# Substitutions in a minibinder against an ABM domain-containing protein

The target was an ABM domain-containing protein from Mycoplasmatota.

Target sequence: MIFAKATLYQVKEEKLKGFVDYMFILTKKTRMLSNNLSFEYGFNGKDIILFERWTSLQEYENHIKTQEYSKELSTLKKMSRGVVVLYSMDTLS

Starting binder: NNGGEISPKELLELLDFLSEAQEAVKEGASIEEIEEPVRKEFEEAKKKGATEEEIRSVIHMLAGAYDDADEVVEAAMKLLKELFN

Predicted complex (target, then binder):
Amino acid sequence: MIFAKATLYQVKEEKLKGFVDYMFILTKKTRMLSNNLSFEYGFNGKDIILFERWTSLQEYENHIKTQEYSKELSTLKKMSRGVVVLYSMDTLS
Amino acid sequence: NNGGEISPKELLELLDFLSEAQEAVKEGASIEEIEEPVRKEFEEAKKKGATEEEIRSVIHMLAGAYDDADEVVEAAMKLLKELFN
Repeated sequence: MIFAKATLYQVKEEKLKGFVDYMFILTKKTRMLSNNLSFEYGFNGKDIILFERWTSLQEYENHIKTQEYSKELSTLKKMSRGVVVLYSMDTLS
Repeated sequence: NNGGEISPKELLELLDFLSEAQEAVKEGASIEEIEEPVRKEFEEAKKKGATEEEIRSVIHMLAGAYDDADEVVEAAMKLLKELFN
């Protein structure tokens, strides 16, 4: 089953330029991974929502267990007031 | 050095380098001590096809990731300007 996740980043106002620049680079890098089906972000008001689709939950879990991902998430969190998972699910269709 | 695009991974490696420079300054290194290493890393990034705008984005990422990086950011912006002007 394709795994789908959306995450709301409540970006600190003064850090928005750095956040968007970082997310753009992460987007290009992540889309190169064969198990990533989509990785895209956009504004929701002043906040950023990241949408992800992966070939499976297991492939997503393999991705997020890396030290590289841990550093990336930490960096995004430093620029954010809060991080909220909007949905995280296996898709039935 | 106008032919290639530097990879996203290489830009993130440059960010890691700047983050190390920031940590060194936080621990007592002077700005003068980090200037030549940063210049050399920017020169290497340019050789790999990084544009001025791409390196500027890395400096913005450093400024986002640290609350206390103003000195390093200012020095890096000056070096970037010298490298491309």

All structures and binding effects described here were computed, not measured.

## Trial 1

Against the target, the E5→D + L12→Y + D16→N variant was predicted to perform far worse than the starting design. No reliable complex emerged. In helix 1, binder L12 had rested on target Y22, I25 and K29, and D16 had paired with target K71, while loop residue E5 made no lasting contact. A buried hydroxyl or the lost charge could have been responsible.

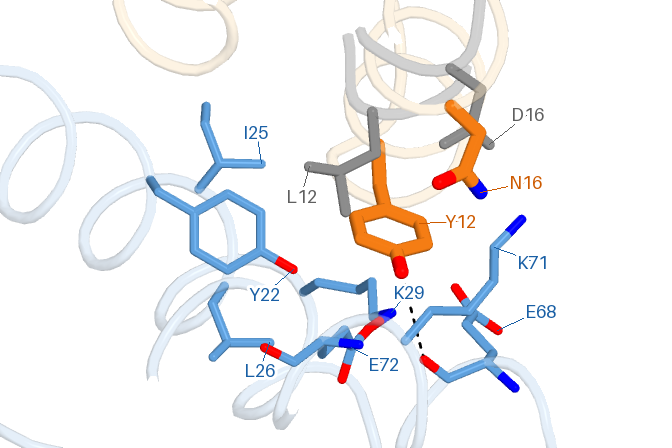
Binder L12→Y + D16→N near target Y22, I25, K29 and K71, with old side chains gray, new ones orange and target residues blue. Each close-up shows one of several predicted models, with close polar atoms joined by dashes; the text goes by what most predictions agree on, which may be fewer bonds.

## Trial 2

Under P8→Y + Y66→E, predicted binding was worse. In helix 1, tyrosine at position 8 gained target I25 and kept K28, but lost proline's contacts with K29 and M32. Loop position 66 remained peripheral, and neither substitution could be blamed individually.

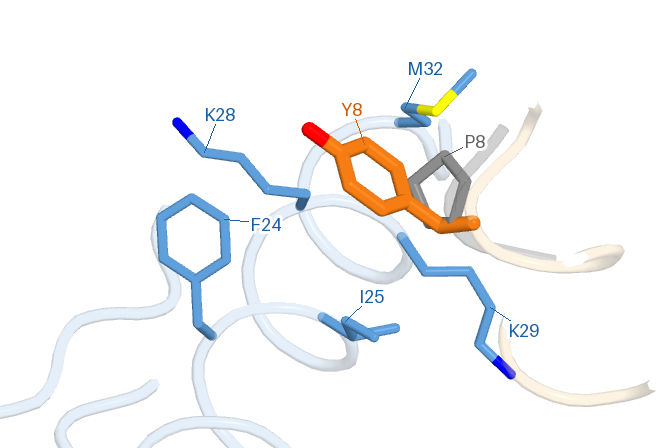
Binder P8→Y beside target I25, K28, K29 and M32.

## Trial 3

P8→A + L15→F pushed predicted binding upward, and the variant became the incumbent. Binder A8 lay against target I25, K28 and K29. In helix 1, F15 kept leucine's contact with target Y22 and also reached T75, while binder K9 gained a salt bridge to target E68. The larger ring plausibly covered more surface, although its contribution was not isolated.

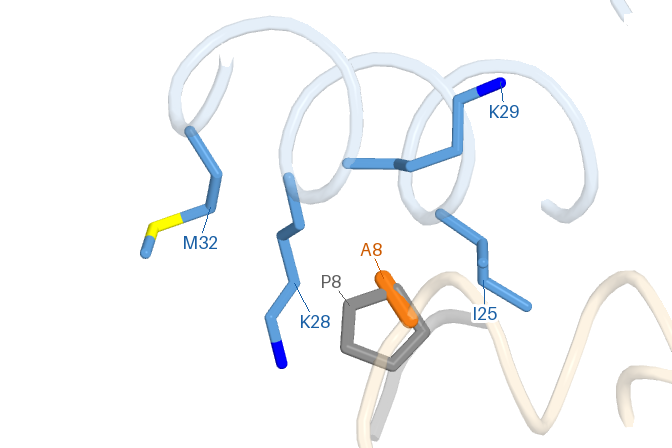
Binder P8→A beside target I25, K28, K29 and M32.

## Trial 4

For this binder, M61→K + A65→W was predicted to hinder binding severely. The complex could not be modelled with confidence. In helix 3, M61 had nestled against target D21, Y22 and I25, while A65 had grazed target T75, K78 and M79. Burying a charge or crowding in a tryptophan might each have disrupted this fit.

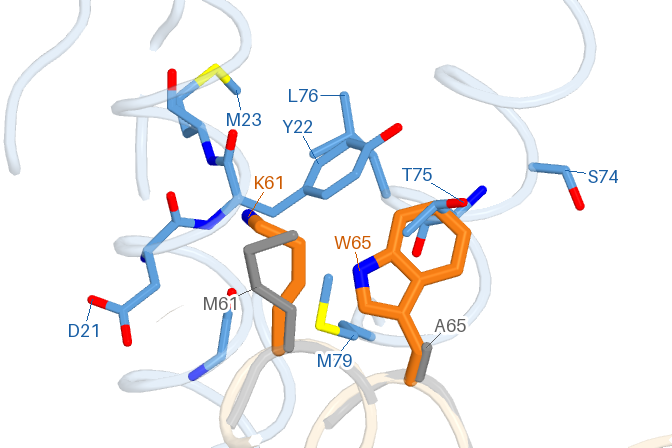
Binder M61→K + A65→W, overlaid on the earlier design's pose, near target D21, Y22, T75 and M79.

## Trial 5

Predicted binding after F15→L + G64→A was far worse than that of the incumbent. No dependable pose remained. Because the starting design had accommodated L15, suspicion fell on helix 3, where the backbone of binder G64 had hydrogen-bonded to target K15. Even a methyl group may have obstructed that close approach.

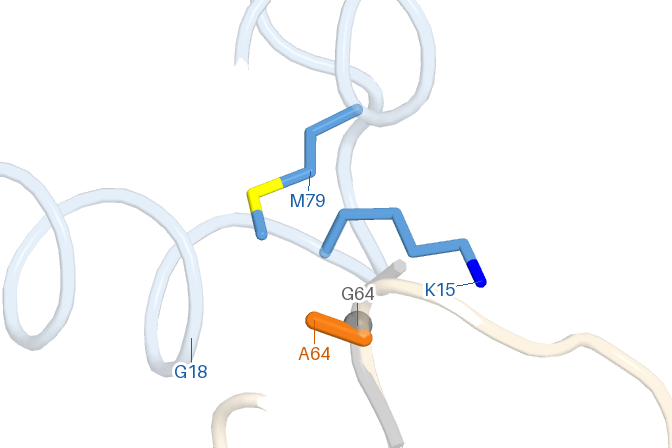
Binder G64→A near target K15, G18 and M79.

## Trial 6

A8→E + F15→L + A45→V in the binder weakened predicted binding. E8 formed a salt bridge with target K28 but left K29, L15 lost target T75, and position 45 in helix 2 stayed off the interface. The bridge from binder K9 to target E68 also disappeared. New backbone hydrogen bonds from binder A63 and Y66 to target K15 apparently did not compensate.

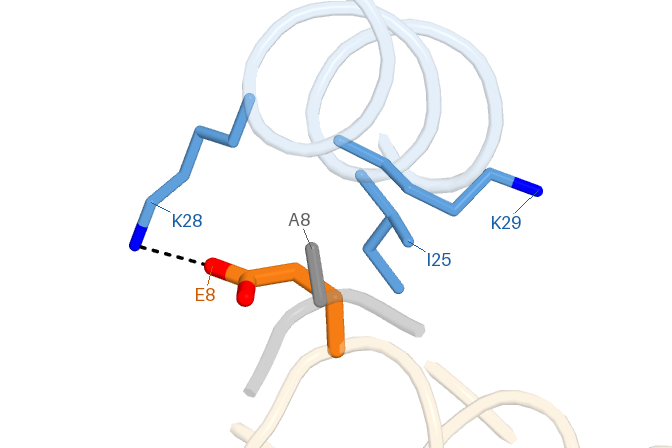
Binder A8→E beside target I25, K28 and K29.

## Trial 7

The E52→L variant was predicted to perform on par with the incumbent, which was retained. This helix 3 position made no persistent target contact with either side chain, consistent with the neutral result.

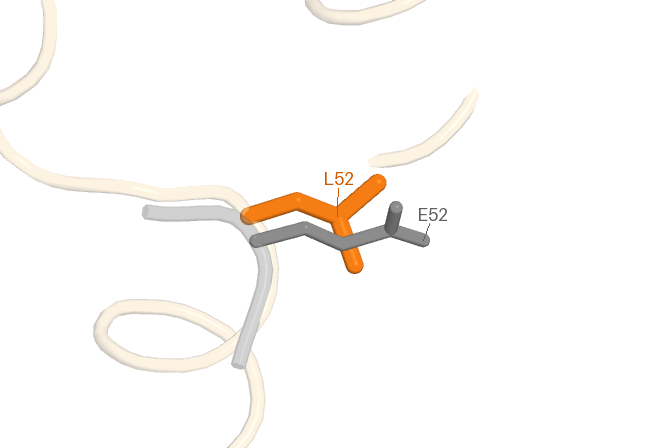
Binder E52→L, with no target residue near enough to draw.

## Trial 8

Under A8→G + D67→Y, modelled binding was far worse. Glycine only brushed target I25, K28 and K29, and may have loosened helix 1. Loop residue 67 exchanged its salt bridge to target K15 for packing there and a hydrogen bond to target K12. The variant lost ground despite new polar links from binder I6 and E54 to target K28, and from binder A63 to target K15.

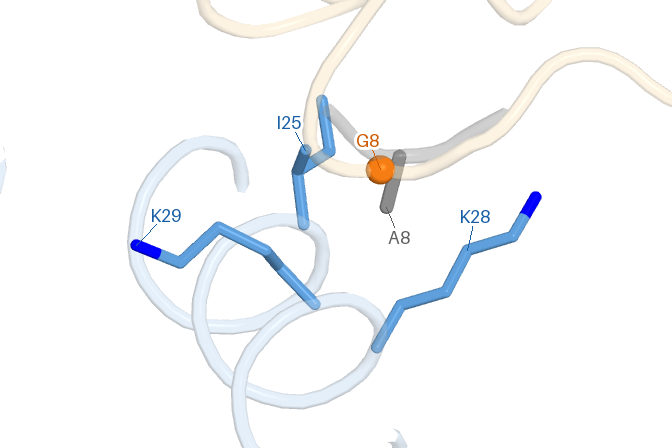
Binder A8→G beside target I25, K28 and K29.

## Trial 9

F15→Q + G64→D drove predicted binding sharply downward. No credible pose was found. Glutamine replaced the ring lying on target Y22 and T75 with a polar group, while aspartate added bulk and charge where the binder backbone had met target K15. Either could have been damaging.

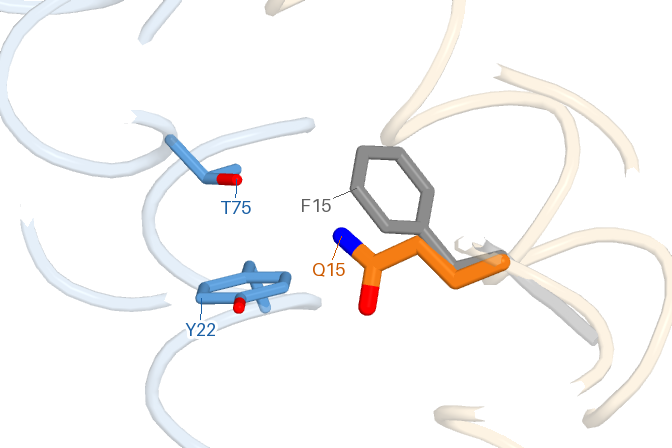
Binder F15→Q, overlaid on the earlier design's pose, near target Y22 and T75.

## Trial 10

L12→F alone was predicted to help binding, and the variant became the incumbent. Phenylalanine touched the same target residues as leucine (Y22, I25, L26 and K29), and the bridge from binder K9 to target E68 was lost. The ring probably filled this largely nonpolar patch more completely. Tyrosine had not been isolated in trial 1, so any penalty for its hydroxyl remained uncertain.

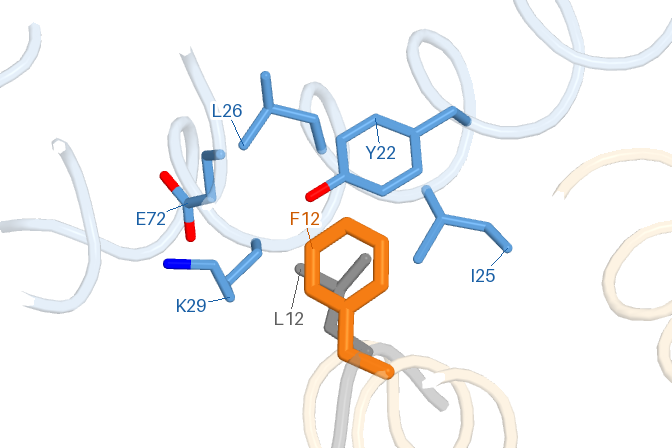
Binder L12→F among target Y22, I25, L26, K29 and E72.

## Trial 11

Computed binding after F12→Q + E54→Y + M61→F fell far below that of the incumbent. The binder could not be placed reliably. Glutamine removed the ring from the patch around target Y22 and I25, and a rigid phenylalanine may have fitted poorly where flexible M61 had lain. Binder E54, in helix 3, had only skimmed target K28.

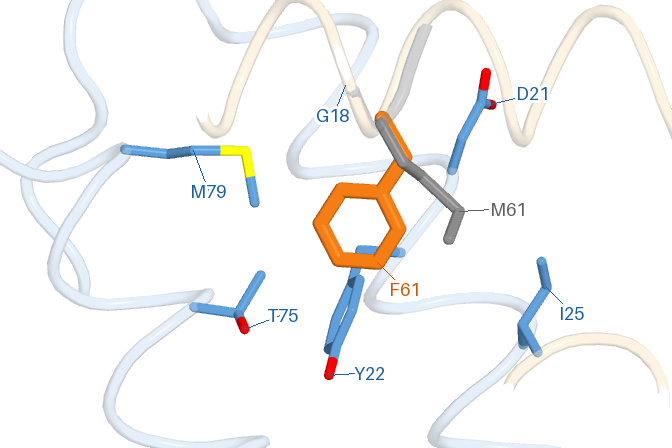
Binder M61→F, overlaid on the earlier design's pose, near target G18, D21, Y22 and I25.

## Trial 12

D70→E left predicted binding essentially as it was, and the incumbent stood. The substitution conserved the charge at a helix 4 position that engaged the target in neither form.

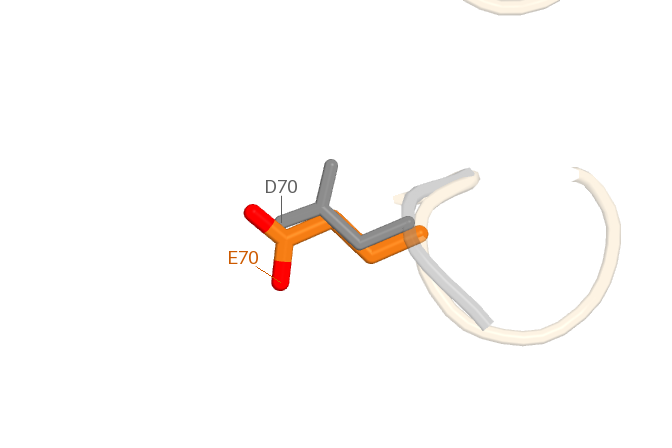
Binder D70→E, with no target residue within drawing range.

## Trial 13

The Y66→E variant was predicted to perform worse than the incumbent. Tyrosine had touched target K15 and K78 only lightly, whereas glutamate formed a salt bridge with target K78, so the contacts did not explain the decline. This substitution might also have accounted for some of the loss in trial 2.

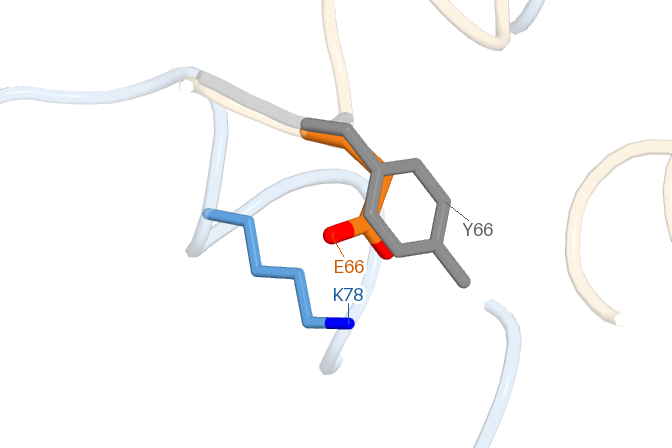
Binder Y66→E beside target K78.

## Trial 14

Under F12→D + F15→D + M61→K, predicted binding was far worse. No trustworthy complex was obtained. These binder positions had all packed around target Y22, and replacing them with charged groups presumably removed nonpolar surface while making burial costly.

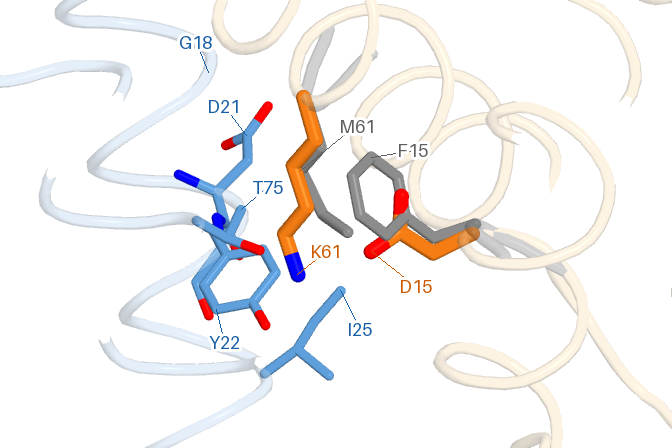
Binder M61→K + F15→D, overlaid on the earlier design's pose, near target D21, Y22, I25 and T75.

## Trial 15

G4→K + A8→P + K78→R raised predicted binding, and the variant became the incumbent. Binder A8, by then resting only on target K29, gave way to a proline spanning K28, K29 and M32. Binder F12 also reached target E72. Binder positions 4 (loop) and 78 (helix 4) stayed clear of the target, making proline the likeliest contributor, though it was not tested alone.

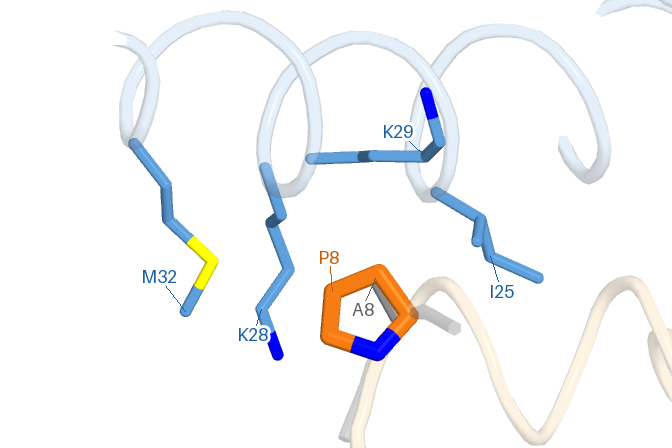
Binder A8→P beside target I25, K28, K29 and M32.

## Trial 16

For this binder, F12→L was predicted to hinder binding. Leucine kept target Y22, I25, L26 and K29 but lost E72. Binder K9 gained contacts with target K29 and E68, and binder Y66 hydrogen-bonded to target K78, without making up the difference. The reversal agreed with trial 10 in favoring the larger ring.

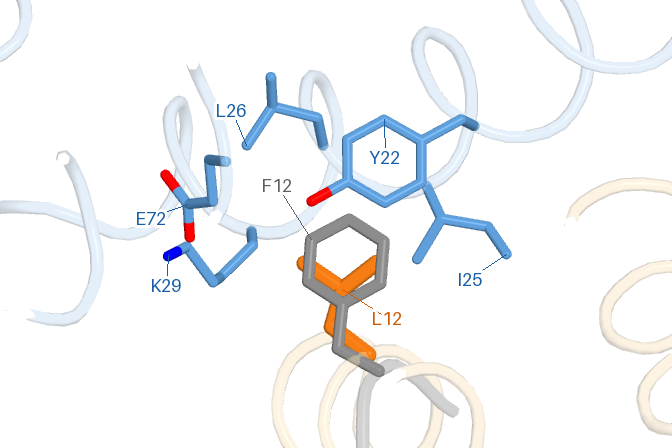
Binder F12→L among target Y22, I25, L26, K29 and E72.

## The resulting design and the target's preferences

The best design came from trial 15 and differed from the start by G4→K + L12→F + L15→F + K78→R. It had a confidently modelled interface and was predicted to bind far better than the starting design.

Final binder: NNGKEISPKELFELFDFLSEAQEAVKEGASIEEIEEPVRKEFEEAKKKGATEEEIRSVIHMLAGAYDDADEVVEAAMRLLKELFN

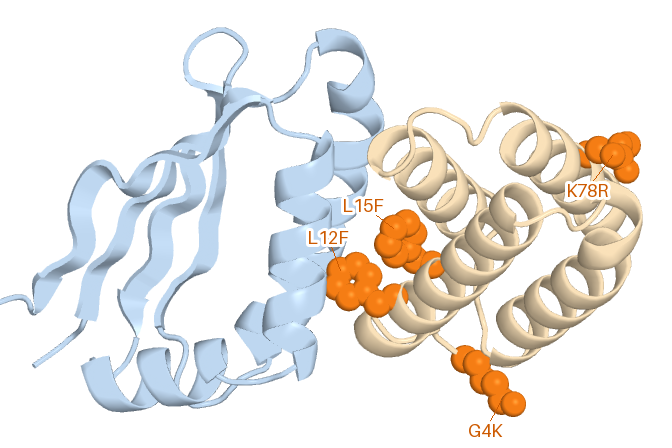
The whole final complex, with the target pale blue, the binder pale orange and side chains that differ from the start as orange spheres.

The predictions favored nonpolar coverage of the helical surface around target Y22 and I25, supplied by binder L11, F12, F15 and M61. Phenylalanine at position 12 had the clearest support, while the evidence for F15 and M61 came from combined substitutions. At position 8, compact proline or alanine appeared to suit the surface near target K28 and K29.

Polar contacts bordered this core. Binder D16 and D67 paired with target K71 and K15, respectively, and the backbone of binder G64 bonded to target K15. Binder S57 lay against target D21, and binder H60 packed against target K17 while hydrogen-bonding to D21.

The predictions disfavored variants with polar or charged residues at binder positions 12, 15 or 61, any side chain tried at 64, or the acidic group removed from 16 or 67, although all of these came in combinations. Additional peripheral salt bridges did not reliably improve predicted binding, and were best not gained at the expense of close nonpolar packing.